Side-chain changes in a minibinder against a pyridoxamine 5'-phosphate oxidase family protein

The starting design is a 94-residue minibinder that sits on a Gammaproteobacteria protein of the pyridoxamine 5'-phosphate oxidase family, using its third helix, two strands and a loop. All structures and binding outcomes here are computed, not measured.

Target: MNRSRNRRIRMTRDQLLSSPRLGILITQRSSGVMAGVPMGVPVWFQWDGGVLSCFASKTSAKIKRLQSDPRASLLVTNVVGEPEGWVAFDGRFEIHDEGGIQLAEQLSPLYWNLDDPAKRAELEGWKQVPHAFVRLTMRPERIREGR

Starting design: MTEEQKKLFESLFGVVLEVAKNPKLKDEGAKKMKERSKKFVEEGQDNKEEVKKVIYELQKKSNKVLEKVGLKFIPLFMEDDGQLKVNFPILEKK

The two are predicted to dock like this:
């Protein structure tokens, strides 16, 4: 393996999370043709003060899955070409009826270019229906990482 | 727009006109718009930006009428397990 570019070849957890990344949220499936196979979907997230936070539409399938089984993992990894590193947060999500839209507003400038009028319009639409969103929080029971 | 999209657009705008004449119907109208657009949204999953574009054009036309009665149409776009979902809330203008 050739990693001799004269830059760091591995990232610590702190370095990996110093910029916004998609997290792969892994939840349990109890029904359907793929029952028993975990479901992975990308999400925006915040890691702050020992708490992992996400938001979602109240009626989304991922919320229904977490209501049925709150156990989850969120995996964050480098993209190909970056120094190697990953972290996974294992635990149980709590679902809160408040705070979802606030997190969406906080995270949107990190994940979208809000100078794009289409993205701005989508965010403004969310803000008009704030009760459609929930906040998800986890204090991880286990944090796993590799490099 | 295709001829099918033009027919859908006019059907949805017809619902908007019904709501503008009787604002009590705003929730029923939102439900009708979602029901009538279901096939268009489901078939448009390979071209989600075109789906959004058509619905934003409907919003522009609708709000010229709805604002006169203190209402606004705000499309809500969400992605759920990789599928675009659309709601058609008609809300009181603040």

The binder's first strand runs from Lys72 to Asp80, reaching the target's helical Gln128, Gly125, Trp126 and Glu122, then its Ser57, Ser60 and Ala61. The following loop pairs with target Arg65. The binder's third helix meets target Ala121 and Glu122, and its second strand touches Gln128.

1. D81I replaces the binder's loop aspartate, which forms a salt bridge with target Arg65. Predicted affinity drops sharply. The variant finds no reliable placement on the target, plausibly because isoleucine offers the arginine no countercharge.

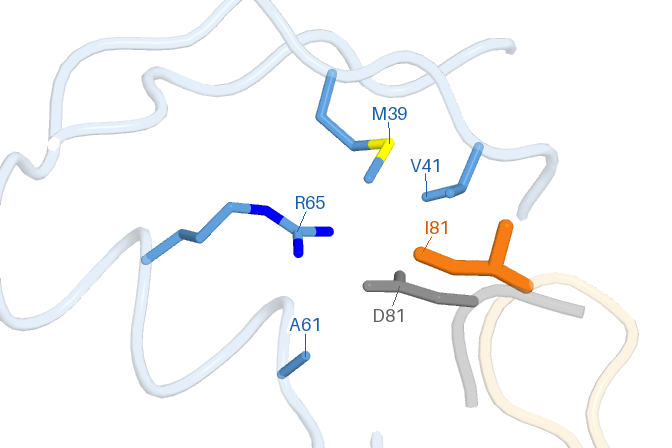
D81I overlaid on the earlier pose near target Met39, Val41, Ala61 and Arg65, with the old side chain gray, the new one orange and target residues blue. The close-ups each come from a single predicted structure, whose polar contacts are dashed; the description keeps to bonds found in a majority of the models.

2. D81S puts a small polar residue in place of that same partner of target Arg65. The outcome is a large loss of predicted binding, again without a dependable pose. Polarity alone seems insufficient, which points to the carboxylate itself.

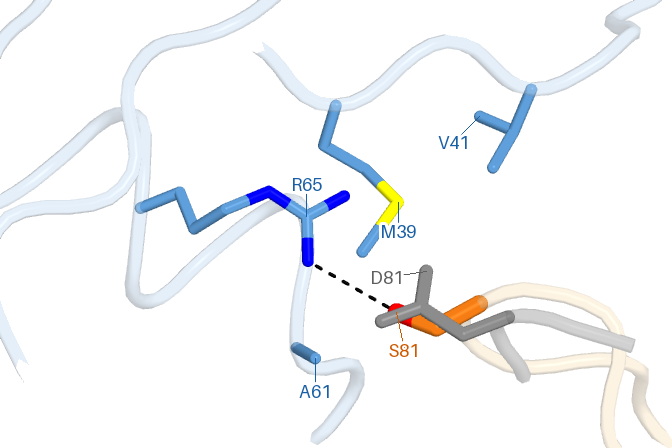
D81S beside target Met39, Val41, Ala61 and Arg65.

3. I74V shortens a first-strand side chain that rests on target Gly125 and Gln128. The binder is predicted to stick more tightly, and this becomes the working design. Valine keeps both contacts, so they do not explain the gain; it may simply fit more easily against the helix.

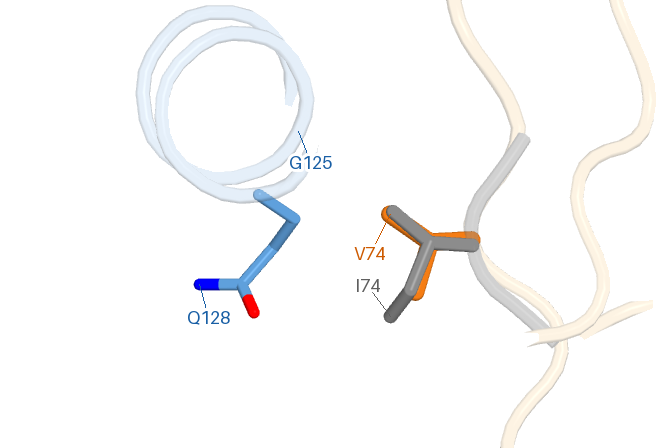
I74V with target Gly125 and Gln128.

4. V74R alters that valine, while D80F replaces the aspartate that lies against target Ser60 and Ala61 and hydrogen-bonds to the Ala61 backbone. In the prediction, this variant falls far behind the working design. No convincing pose emerges. Both new residues are bulky, and either could be responsible.

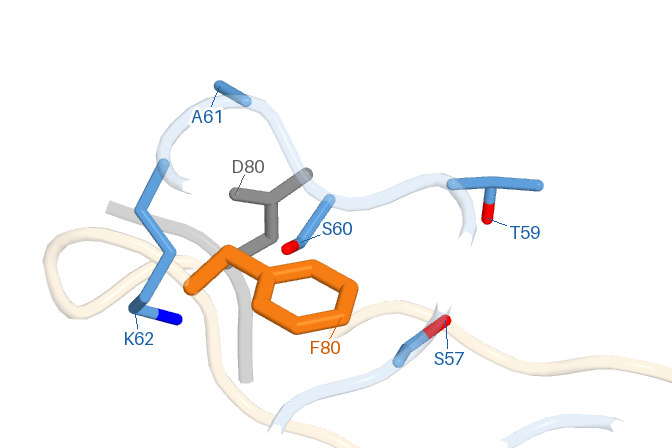
D80F overlaid on the earlier pose, with target Ser57, Thr59, Ser60, Ala61 and Lys62.

5. P89Y replaces a second-strand proline that only grazes target Val129. Modelled binding improves, and the change is kept. Tyrosine packs against Val129, binder Leu76 gains contacts with target Val129 and Phe133, and binder Tyr56 hydrogen-bonds to the backbone of target Glu122. The ring probably fills out a hydrophobic patch, and losing proline may also help the strand.

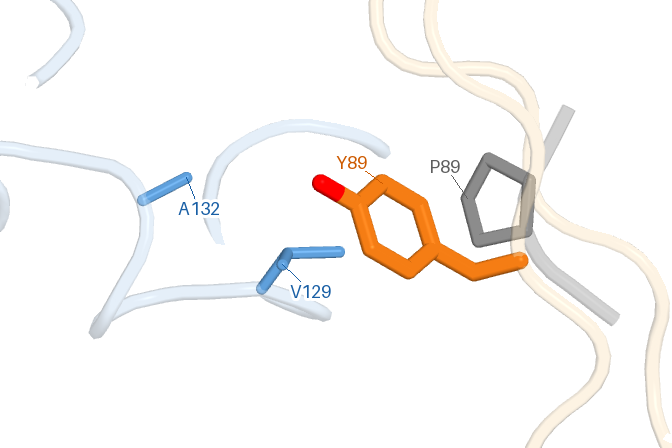
P89Y with target Val129 and Ala132.

6. F77M exchanges a first-strand phenylalanine that leans on target Glu122 and makes a backbone hydrogen bond to target Trp126. Predicted affinity goes down. Methionine keeps the bond but loses the Glu122 packing. Binder Leu76 also leaves target Val129, although binder Met78 picks up target Trp126 and Phe133. The flat ring probably covers the glutamate's side chain better than a flexible chain can.

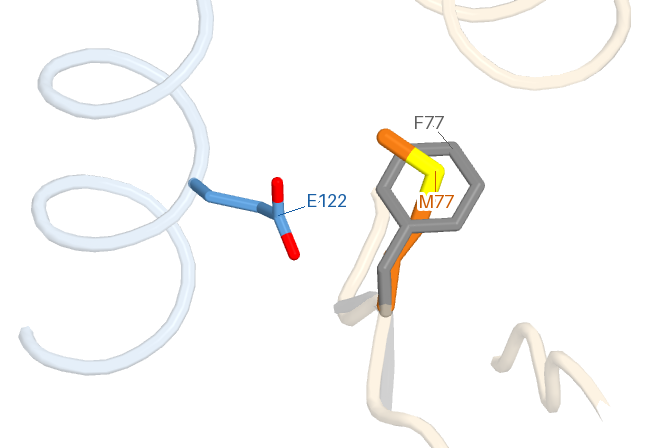
F77M with target Glu122.

7. D80R reverses the charge of the binder residue lying against target Ser60 and Ala61. The computed result is a severe loss of binding, with no trustworthy pose. Aspartate probably accepts a hydrogen bond from the Ala61 backbone at the start of a helix, a classic site for a short acidic side chain. Arginine cannot take that role.

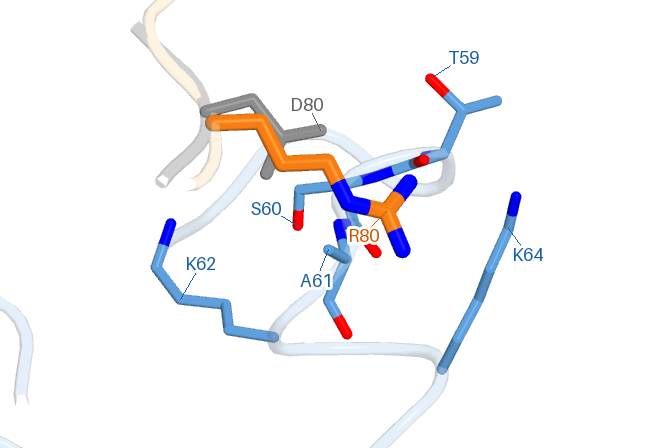
D80R overlaid on the earlier pose, with target Thr59, Ser60, Ala61, Lys62 and Lys64.

8. Y56F removes the hydroxyl from a third-helix tyrosine that contacts target Ala121 and bonds to the Glu122 backbone. N87G accompanies it, at a second-strand position with no consistent target contact. This binder is expected to hold on more tightly, and both changes carry forward. Phe56 packs on Ala121 and Glu122, and binder Lys52 regains packing on Glu122, while Gly87 makes no steady contact. Better packing may outweigh the lost bond and two new like-charge approaches, binder Glu49 to target Glu122 and binder Lys52 to target Lys119. Neither change can be credited alone.

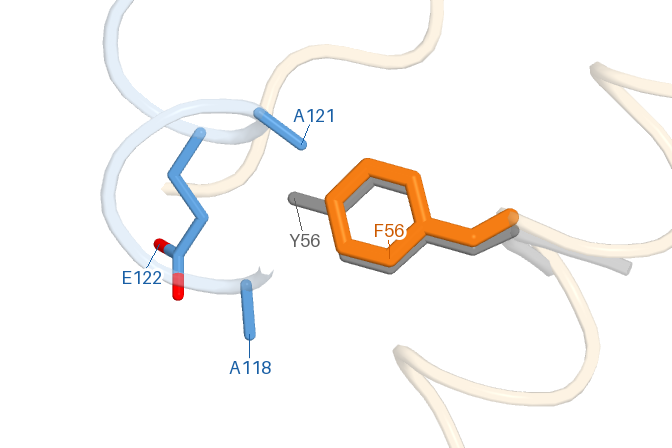
Y56F with target Ala118, Ala121 and Glu122.

9. F77H replaces the ring on target Glu122, and D80T the aspartate bonded to target Ala61. The variant is predicted to bind far less well than the working design. Its placement is uncertain. A more polar ring and a missing carboxylate may both contribute.

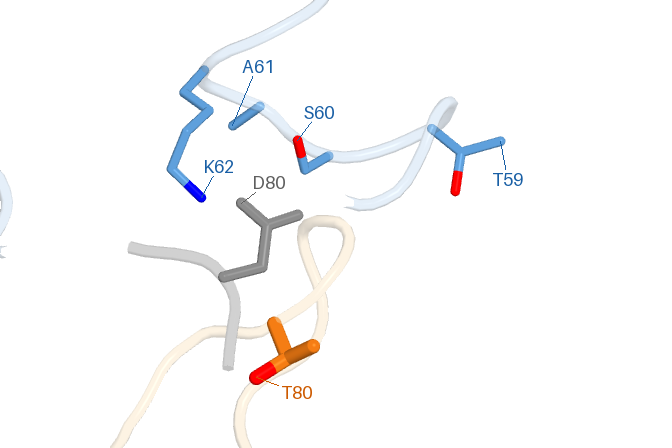
D80T with target Thr59, Ser60, Ala61 and Lys62.

10. D81W replaces the loop aspartate, which now touches target Met39 as well as pairing with Arg65. Modelled binding is badly impaired. Tryptophan packs on target Met39 and Ala61, but the salt bridge is gone, and binder Lys52 stops packing on target Glu122. As with isoleucine and serine, the missing charge is the likely cause.

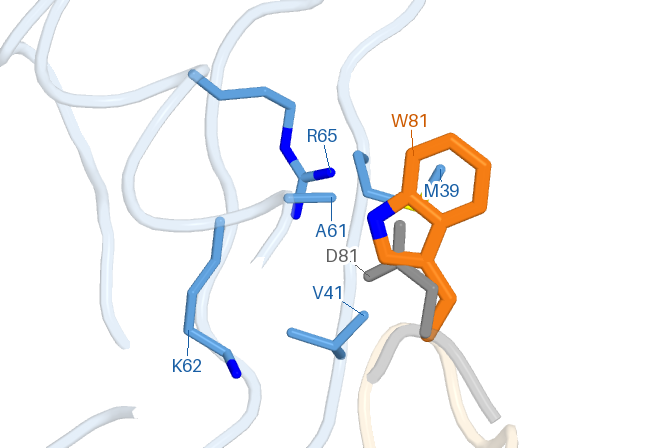
D81W with target Met39, Val41, Ala61, Lys62 and Arg65.

11. K52H replaces the third-helix lysine that packs and forms a salt bridge with target Glu122, and L91H the second-strand leucine on target Gln128. Predicted affinity falls steeply. Each histidine merely brushes its partner, while binder Phe56 loses Glu122 and binder Asp81 loses target Met39. The lost ion pair and looser packing could each matter.

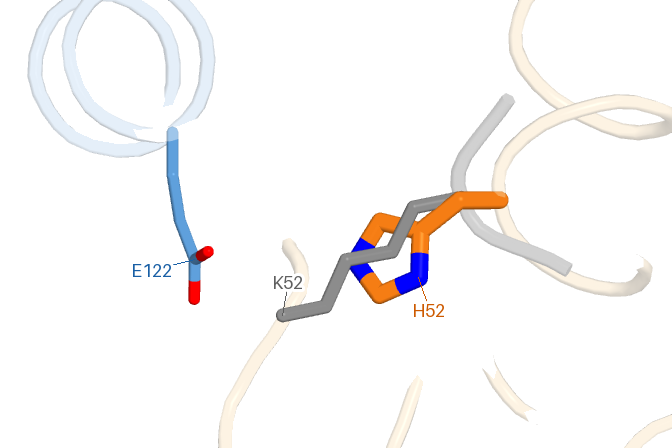
K52H with target Glu122.

12. K72D swaps out a first-strand lysine that hydrogen-bonds to target Gln128, and D80T again removes the aspartate at target Ser60 and Ala61. The outcome is a heavy loss of computed binding, and no pose is convincing. Both ends of the strand give up a hydrogen-bonding side chain, so the cost of K72D alone is unknown.

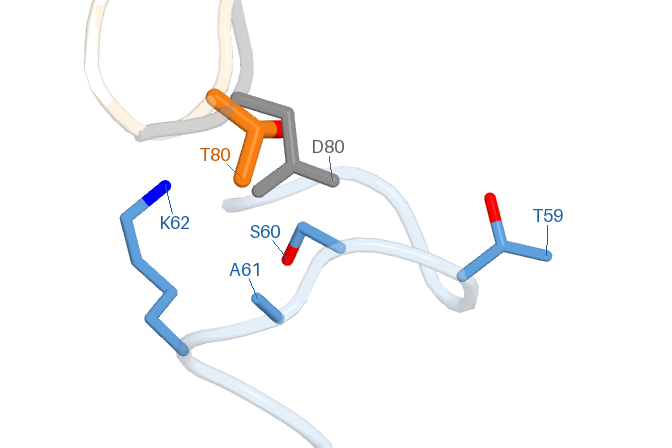
D80T overlaid on the earlier pose, with target Thr59, Ser60, Ala61 and Lys62.

13. Y89F takes the hydroxyl off the ring resting on target Val129. The binder is predicted to stick about as well as before, and the working design keeps tyrosine. Phenylalanine makes the same contact, suggesting that the hydroxyl adds little.

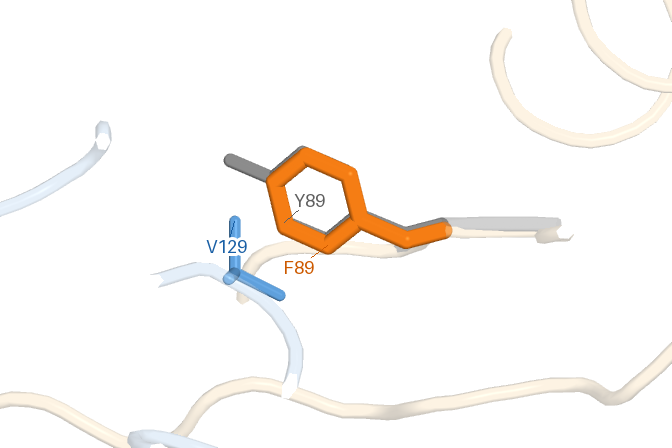
Y89F with target Val129.

14. F77W enlarges the ring on target Glu122, and D80Y puts another ring where aspartate meets target Ser60 and Ala61. The variant trails the working design by a wide margin in the prediction and has no reliable pose. Losing Asp80 might be enough to explain this, leaving tryptophan's own effect unresolved.

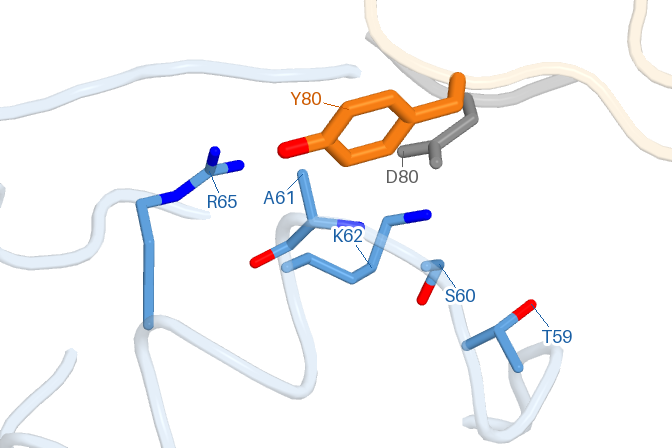
D80Y overlaid on the earlier pose, with target Thr59, Ser60, Ala61, Lys62 and Arg65.

15. F56M replaces the ring on target Ala121 and Glu122, and F77S the other ring on Glu122. Modelled binding is greatly weakened. Met56 only skims Ala121, Ser77 keeps just the backbone bond to target Trp126, and binder Asp81 loses target Met39. Stripping both rings from around Glu122 probably accounts for the drop.

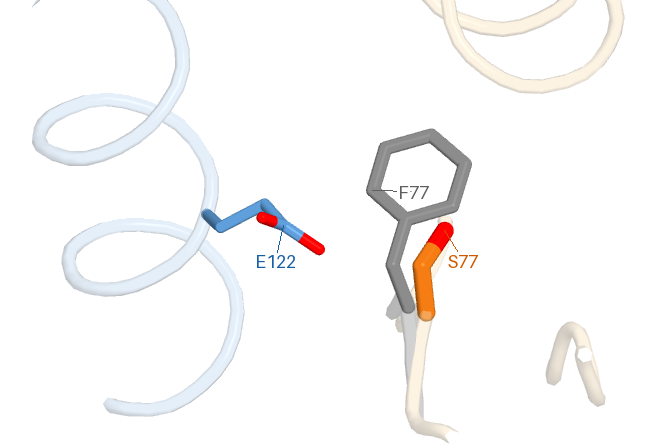
F77S with target Glu122.

16. F56Q makes the residue on target Ala121 and Glu122 polar, and Y89R puts a charge where tyrosine meets target Val129. Predicted affinity declines. Gln56 shifts to target Ala118, packing there and bonding to its backbone. Arg89 still reaches Val129, but binder Leu76 loses target Phe133. The new bond apparently does not repay the lost packing, though the two changes cannot be separated.

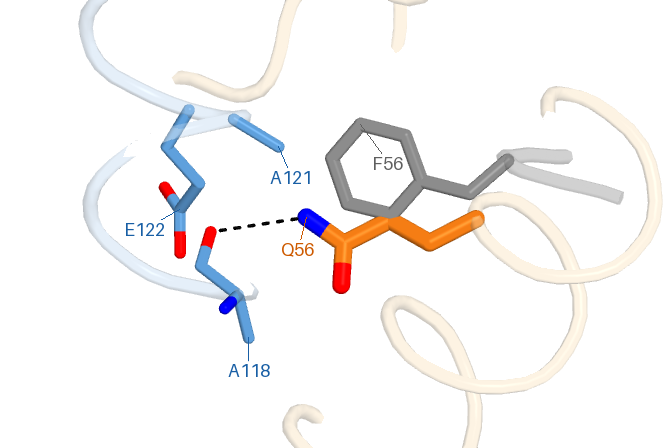
F56Q with target Ala118, Ala121 and Glu122.

The best design is variant 8, carrying Y56F, I74V, N87G and P89Y. It is predicted to bind far better than the start, with a confidently modelled interface.

Final design: MTEEQKKLFESLFGVVLEVAKNPKLKDEGAKKMKERSKKFVEEGQDNKEEVKKVIFELQKKSNKVLEKVGLKFVPLFMEDDGQLKVGFYILEKK

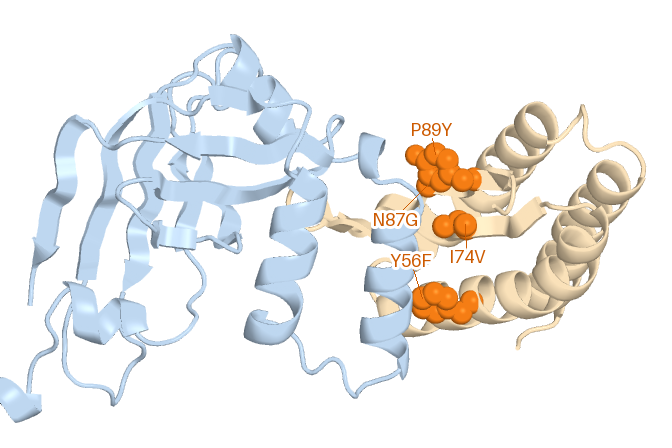
The whole final complex, with the target pale blue, the binder pale orange and side chains that differ from the start as orange spheres.

Against this target, the predictions favor two acidic anchors on the binder: Asp80 at the backbone of target Ala61, and Asp81 paired with target Arg65. Every variant that replaces either is predicted to bind far worse, so neutral, bulky or positive substitutes are best avoided there.

Along the target helix running from Ala118 to Gln128, they favor close, largely hydrophobic packing. That means Phe77 on Glu122, with its backbone bond to Trp126, and a compact valine at binder position 74 over Gly125. Beyond it, binder position 89 suits tyrosine or phenylalanine on target Val129, beside binder Leu76 on target Trp126, Val129 and Phe133.

The predictions also support binder Phe56 on target Ala121, Lys52 paired with target Glu122, and Lys72 and Leu91 on target Gln128, though these positions were changed only in combination. They discourage trading the binder's interface rings for flexible or polar side chains, or a salt bridge for extra bulk.